The target is a putative metal-dependent hydrolase from an Acidobacteriota bacterium.

Target sequence: MNPKQREEFISQIERFPAELEKTVGGLGEAQLESRYREGSWTVRQVVHHLADSHANAYIRMKMALTEDKPTIKPYDQDAWSELEDARKLPLGSSLDVLRGLHHRWTVLMRSMPAGAWSRRLIHPERGEMTLEEILEVYRNHGQKHLEHVRAALGK

Starting binder, a 94-residue minibinder: RRLTRTERLVAELQRAAEEGASREEVGDLFLRRAFADFESGPHPLAREVRRLMRREGAAAAREYVRRHRDGLVEALAEEGFDRDVVRAYFEMLR

Predicted complex (target, then binder):
Amino acid sequence: MNPKQREEFISQIERFPAELEKTVGGLGEAQLESRYREGSWTVRQVVHHLADSHANAYIRMKMALTEDKPTIKPYDQDAWSELEDARKLPLGSSLDVLRGLHHRWTVLMRSMPAGAWSRRLIHPERGEMTLEEILEVYRNHGQKHLEHVRAALGK
Amino acid sequence: RRLTRTERLVAELQRAAEEGASREEVGDLFLRRAFADFESGPHPLAREVRRLMRREGAAAAREYVRRHRDGLVEALAEEGFDRDVVRAYFEMLR
Repeated sequence: MNPKQREEFISQIERFPAELEKTVGGLGEAQLESRYREGSWTVRQVVHHLADSHANAYIRMKMALTEDKPTIKPYDQDAWSELEDARKLPLGSSLDVLRGLHHRWTVLMRSMPAGAWSRRLIHPERGEMTLEEILEVYRNHGQKHLEHVRAALGK
Repeated sequence: RRLTRTERLVAELQRAAEEGASREEVGDLFLRRAFADFESGPHPLAREVRRLMRREGAAAAREYVRRHRDGLVEALAEEGFDRDVVRAYFEMLR
């Protein structure tokens, strides 16, 4: 990835919370409980998952910037999505988390010298990853979950 | 040009095979990588594979994939994996 492509991905991550808020703003309970497929997460669960997942990604990036190839702890995303705050809570707090988190995250990413993007972490299930791969993974992750939400809403 | 996530995964698995991983080890790597915490999405069949990997291990997950092959090909394809590649690696799990 060249610096221009990297900046484009950072900008997409920067814009993501507003794009999500626009997509899920004003939804009623029936819409929040809808699924793109029987048995999938609800729209509510996807939004809370995005906050949890991107908070983990932000922390993992800081660990890789401050430690030599740290091993990160994976989490049980399916079990987390069934906890009370993911299952039932209104979206506001997770939208607030994403807004603050993505600001700090993109400030951090824009501060990184070019060589720092080659720093690595070890995901016990996924393997060794560079921070450049993490950037691409989480830009894609946000966009895929927007697709899941839109599909559930018929948009 | 950057590689797709499918192309990157295939390159990783081919490298493992070149470094001496058995067919079974390559199949297990495919399962771990394709169903890692940010890869496989909220599809109910993918959720079940993740649960089996966590609770019961690779053998149980392999058996579930054998029983639900077409649905899991679709589950991963919805997340951007190439259907033909997924199908090929699922055949390796036999």

Every structure and binding effect here is a computed prediction, and none has been measured.

We begin by changing the binder's aspartate 37 to glutamine. This loop aspartate forms a salt bridge with the target's Arg60 and hydrogen bonds with its His123 and Gln77. What follows for predicted binding is severe impairment. The mutant has no reliable placement on the target. Glutamine can hydrogen-bond but is neutral, so the charge pairing with Arg60 probably matters.

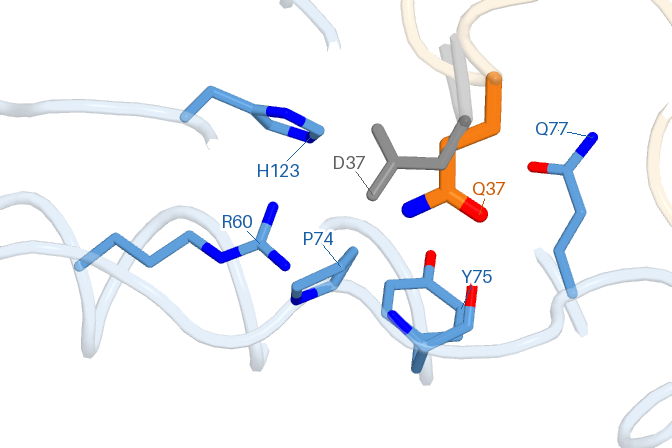
Aspartate 37 to glutamine near target Arg60 and His123, with the old side chain gray, the new one orange and target residues blue. Throughout, dashed lines are the polar contacts of just the one model drawn; the text counts only contacts that most of the models share.

Next come phenylalanine 38 to isoleucine, proline 44 to valine and arginine 50 to lysine. Phe38 lies against the target's His123, Arg126, Met129, Val137 and Tyr138. Pro44 rests on target Arg37, Gly39 and Ser40, and Arg50 pairs with target Asp78. With these mutations, the binder is expected to fall far below the running best, still our starting design. No dependable complex emerges, and we can't single out a cause.

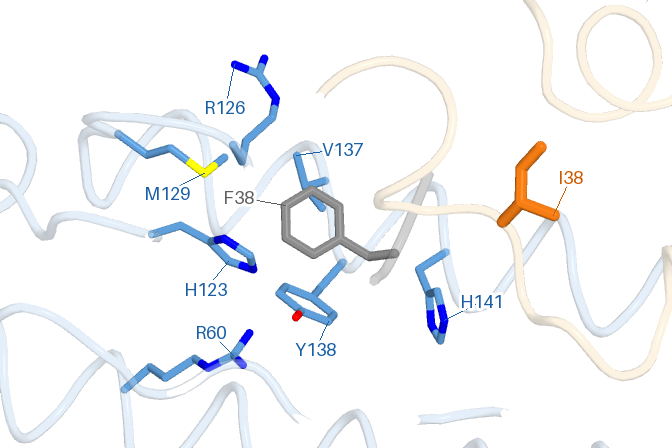
Phenylalanine 38 to isoleucine, near target His123, Met129, Val137 and Tyr138.

Now take alanine 36 to valine, where the binder's loop touches the target's Arg126. Modelled engagement of the target wanes sharply. The binding position becomes uncertain, perhaps because a branched side chain crowds the loop or changes its shape.

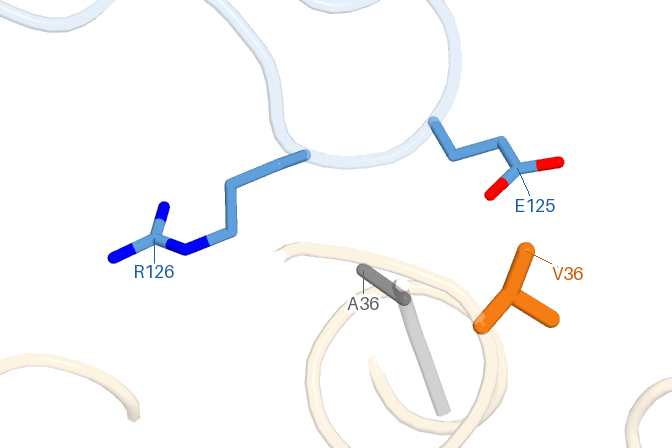
Alanine 36 to valine, beside target Glu125 and Arg126.

We combine glutamate 12 to aspartate, arginine 32 to tyrosine and aspartate 37 to tyrosine. Glu12 pairs with the target's Arg126, Arg32 grazes its Glu125, and Asp37 holds its Arg60. The predicted result is heavy impairment. There is no trustworthy pose to inspect. Losing the charge at 37 is again a suspect, though either companion could contribute.

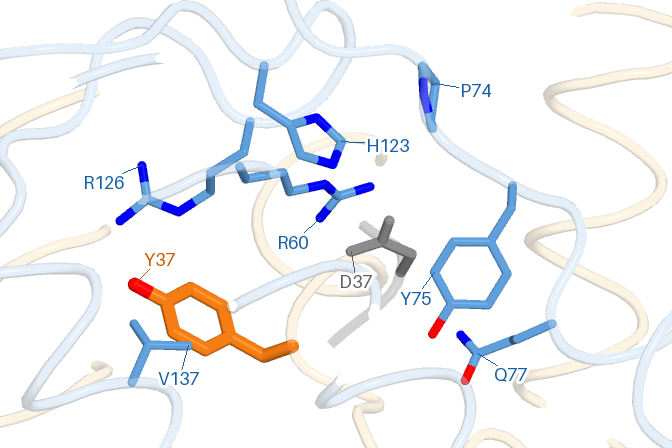
Aspartate 37 to tyrosine, near target Arg60, Tyr75 and His123.

Consider glutamate 12 to glutamine, phenylalanine 38 to methionine and arginine 47 to phenylalanine. We've met the first two positions. Arg47, in the binder's third helix, lies against target Trp41 and forms salt bridges with Asp78 and Glu82. As long as this trio is included, the binder should badly underperform the running best, according to the prediction. It finds no convincing position. Removing charged partners for both target Arg126 and that acidic pair may be too costly.

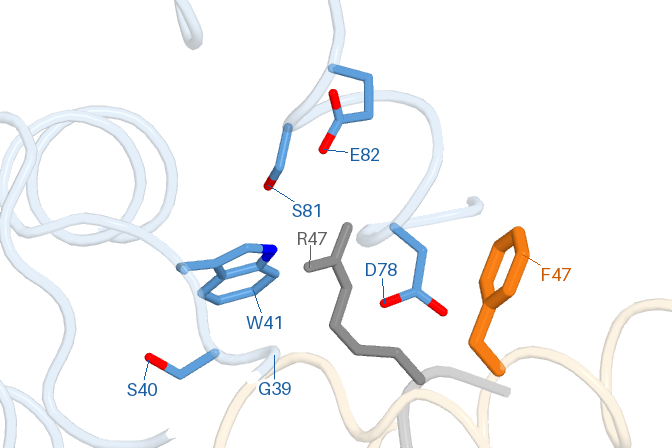
Arginine 47 to phenylalanine, near target Trp41, Asp78 and Glu82.

Another mutant carries arginine 33 to alanine, arginine 50 to lysine and glutamate 79 to tyrosine. Arg33 hydrogen-bonds to the backbone of target Arg126, Arg50 pairs with target Asp78, and Glu79 hydrogen-bonds to target His148. Computed engagement drops steeply. With no reliable structure, we can't say which of these polar contacts is missed.

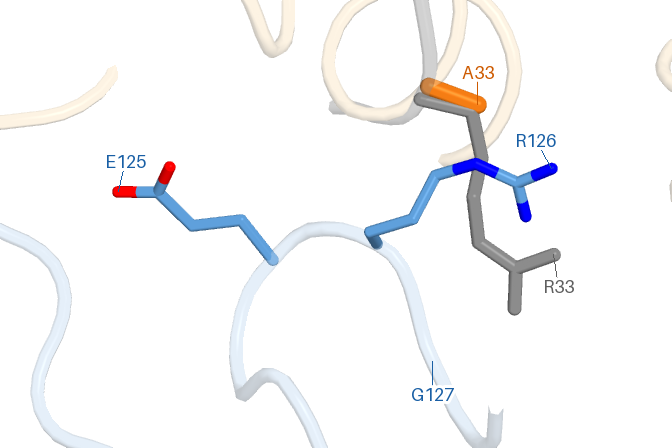
Arginine 33 to alanine, beside target Glu125, Arg126 and Gly127.

We turn to proline 42 to aspartate. This loop proline nestles against the target's Trp41, His145 and His148. What follows for predicted binding is enhancement, and this becomes the running best. Asp42 still touches Trp41 and adds hydrogen bonds to its backbone and to His148, while the binder's Glu79 gives up its own bond to His148. A carboxylate plausibly suits these hydrogen-bond donors, at least in this version of the binder.

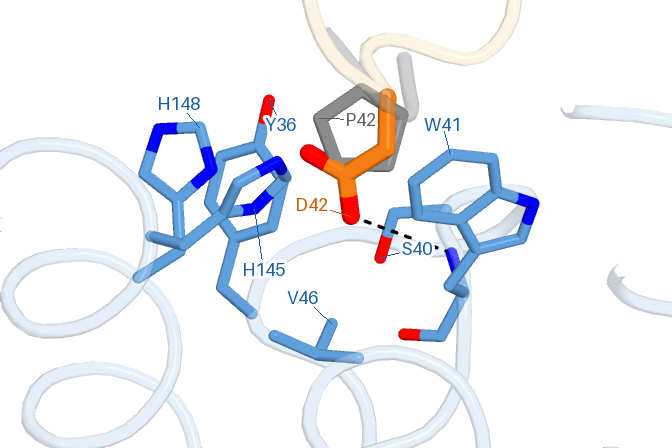
Proline 42 to aspartate, near target Trp41, His145 and His148.

On that background we try aspartate 37 to glutamate. The aspartate still contacts target Arg60, His123 and Gln77, and now touches Tyr75. With this mutation, the binder is predicted to outbind the running best, so we carry it forward. Glu37 keeps the Arg60 salt bridge and His123 hydrogen bond, reaches the backbone of Tyr75, and presses against Pro74 and His123. The extra methylene seems to provide reach while preserving the charge that glutamine and tyrosine lacked.

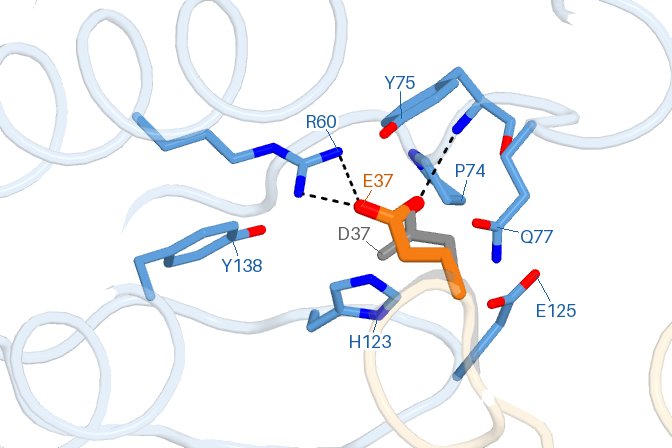
Aspartate 37 to glutamate, among target Arg60, Pro74, Tyr75 and His123.

Next are arginine 2 to glutamate, arginine 50 to lysine and glutamate 78 to leucine. Arg2 pairs with the target's Glu136 and Arg50 with its Asp78. The binder's Glu78 pairs with target Arg37 and hydrogen-bonds to target Tyr36. Predicted engagement falls away dramatically. No clear pose survives, possibly because one charge pair turns repulsive and another disappears. Lysine 50 has appeared in three poor mutants, but never alone.

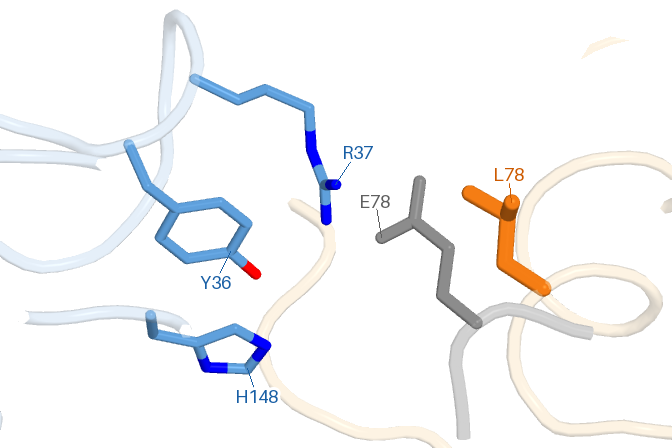
Glutamate 78 to leucine, near target Tyr36, Arg37 and His148.

Now we make alanine 36 to serine, phenylalanine 38 to proline and glutamate 79 to aspartate. Ala36 touches target Glu125 and Arg126, Phe38 covers the patch around target Met129 and Val137, and Glu79 only brushes target Lys144 and His148. The computed effect on binding is enhancement, and all three mutations join the running best. Ser36 keeps the same neighbors, Pro38 sits against Val137 and Tyr138, and Asp79 forms a salt bridge with Lys144. The binder's Glu12 loses its bridge to Arg126. A stiffer loop or the new charge pair could explain the gain, but neither is tested separately.

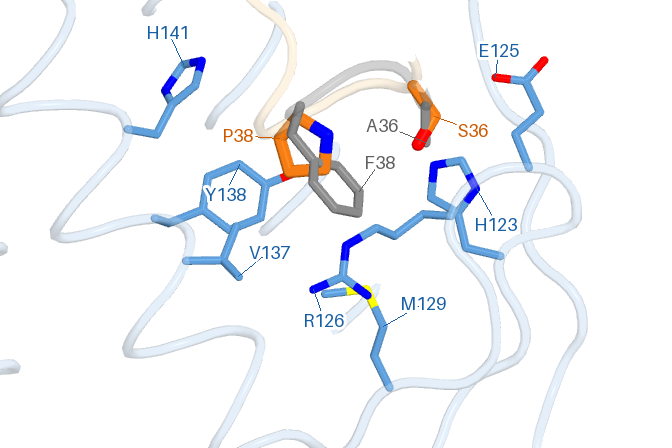
Phenylalanine 38 to proline and alanine 36 to serine, near target Glu125, Arg126, Val137 and Tyr138.

Take arginine 32 to histidine, arginine 33 to proline and arginine 47 to glutamate. The first two arginines, in the binder's second helix, lie against target Glu125, and the third holds target Asp78 and Glu82. This combination is expected to leave the binder far behind the running best. Its placement is unresolved. Proline may disrupt the helix, and glutamate would face two like charges.

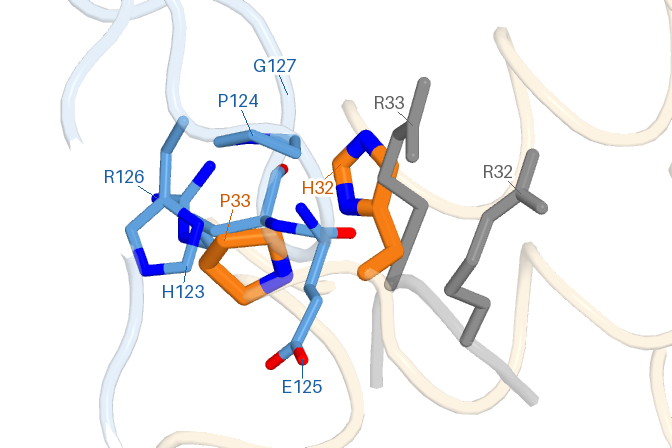
Arginine 33 to proline and arginine 32 to histidine, beside target Glu125, Arg126 and Gly127.

Then we have arginine 2 to tyrosine, arginine 33 to valine and histidine 43 to phenylalanine. These positions supply a salt bridge to target Glu136 and hydrogen bonds to the backbone of target Glu125 and to target Arg37, respectively. Modelled engagement weakens greatly. Tyr2 now touches the target's Phe9 and Glu136, Val33 its Arg126, and Phe43 its Arg37, but all three polar links are gone. Packing alone apparently doesn't replace them.

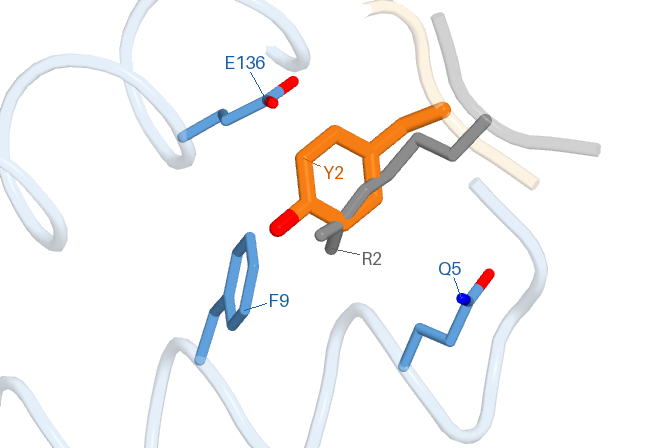
Arginine 2 to tyrosine, near target Gln5, Phe9 and Glu136.

We try serine 36 to arginine, where the serine touches target Glu125 and Arg126. What follows for predicted binding is impairment. Arg36 gains a salt bridge with Glu125 but loses contact with Arg126, and the binder's Arg32 lets go of Glu125. Together with the valine result, this suggests that a small residue fits best here.

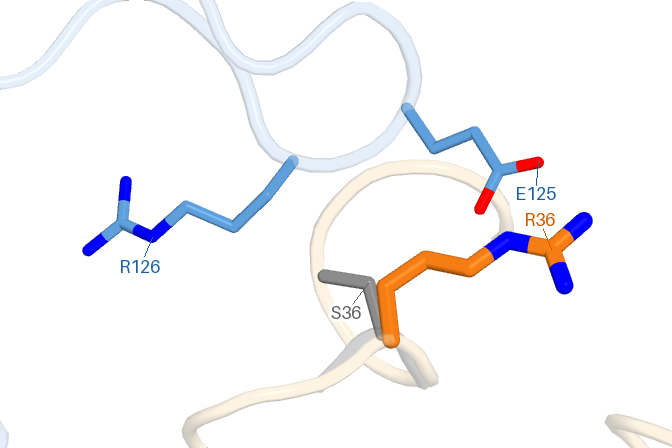
Serine 36 to arginine, beside target Glu125 and Arg126.

Next is glutamate 37 to tryptophan, at the position linking target Arg60, Tyr75 and His123. As long as it carries this mutation, the binder is predicted to trail the running best by a wide margin. Trp37 touches only target Arg126, and the whole polar network is lost. A large neutral ring seems unable to do the acid's job.

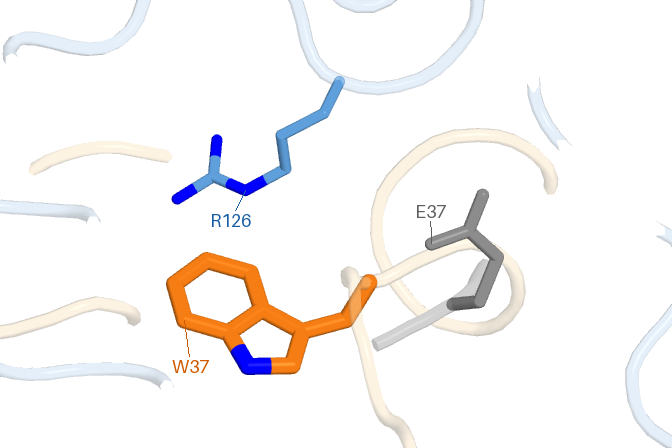
Glutamate 37 to tryptophan, with target Arg126.

We also try aspartate 42 to proline, restoring the original residue. The aspartate touches target Tyr36 and hydrogen-bonds to His148 and the Trp41 backbone. Predicted engagement persists essentially unchanged, and we keep the aspartate. Proline returns to its packing against Trp41, His145 and His148, while the binder's Asp79 loses its bridge to target Lys144. Aspartate's earlier advantage therefore seems to depend on the surrounding sequence, and the contacts don't show why.

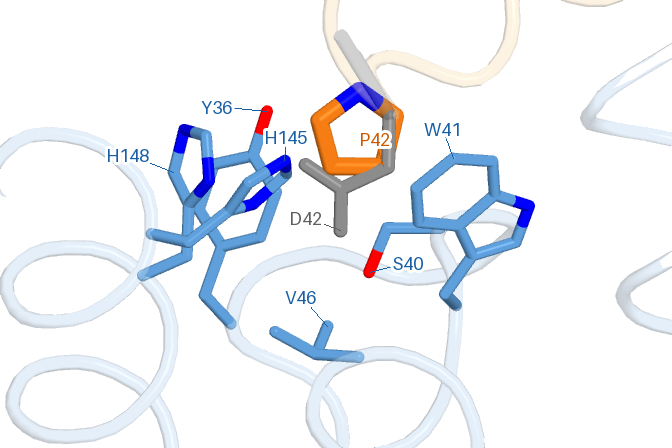
Aspartate 42 to proline, near target Trp41, His145 and His148.

The best design overall carries Ser36, Glu37, Pro38, Asp42 and Asp79. It is predicted to bind far better than the starting design, with a confidently modelled interface.

Its sequence: RRLTRTERLVAELQRAAEEGASREEVGDLFLRRAFSEPESGDHPLAREVRRLMRREGAAAAREYVRRHRDGLVEALAEDGFDRDVVRAYFEMLR

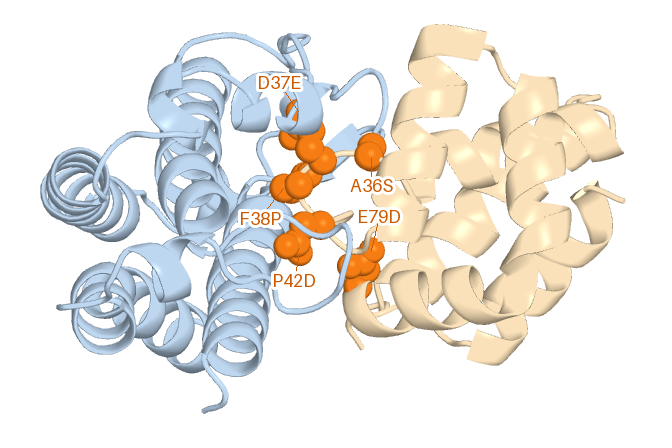
The final complex, with the target pale blue, the binder pale orange and the changed side chains as orange spheres.

So what does this target want? The predictions favor, above all, an acid at binder position 37, preferably glutamate, to engage target Arg60, His123 and Tyr75. They favor a small residue at 36 and accept either aspartate or proline at 42, against target Trp41 and His148. Proline at 38, against target Val137 and Tyr138, and aspartate at 79, facing target Lys144, are supported only as a set with serine 36.

Around that loop, the predictions favor keeping the polar partners: binder Arg2 for target Glu136, Arg33 for the Glu125 backbone, Arg47 and Arg50 for the acidic patch around Asp78, and His43 and Glu78 for target Arg37. That evidence is less direct, because these residues change only in groups. The changes to avoid are a neutral side chain at 37, a branched or long one at 36, and trading several polar contacts at once for hydrophobic packing or like charges.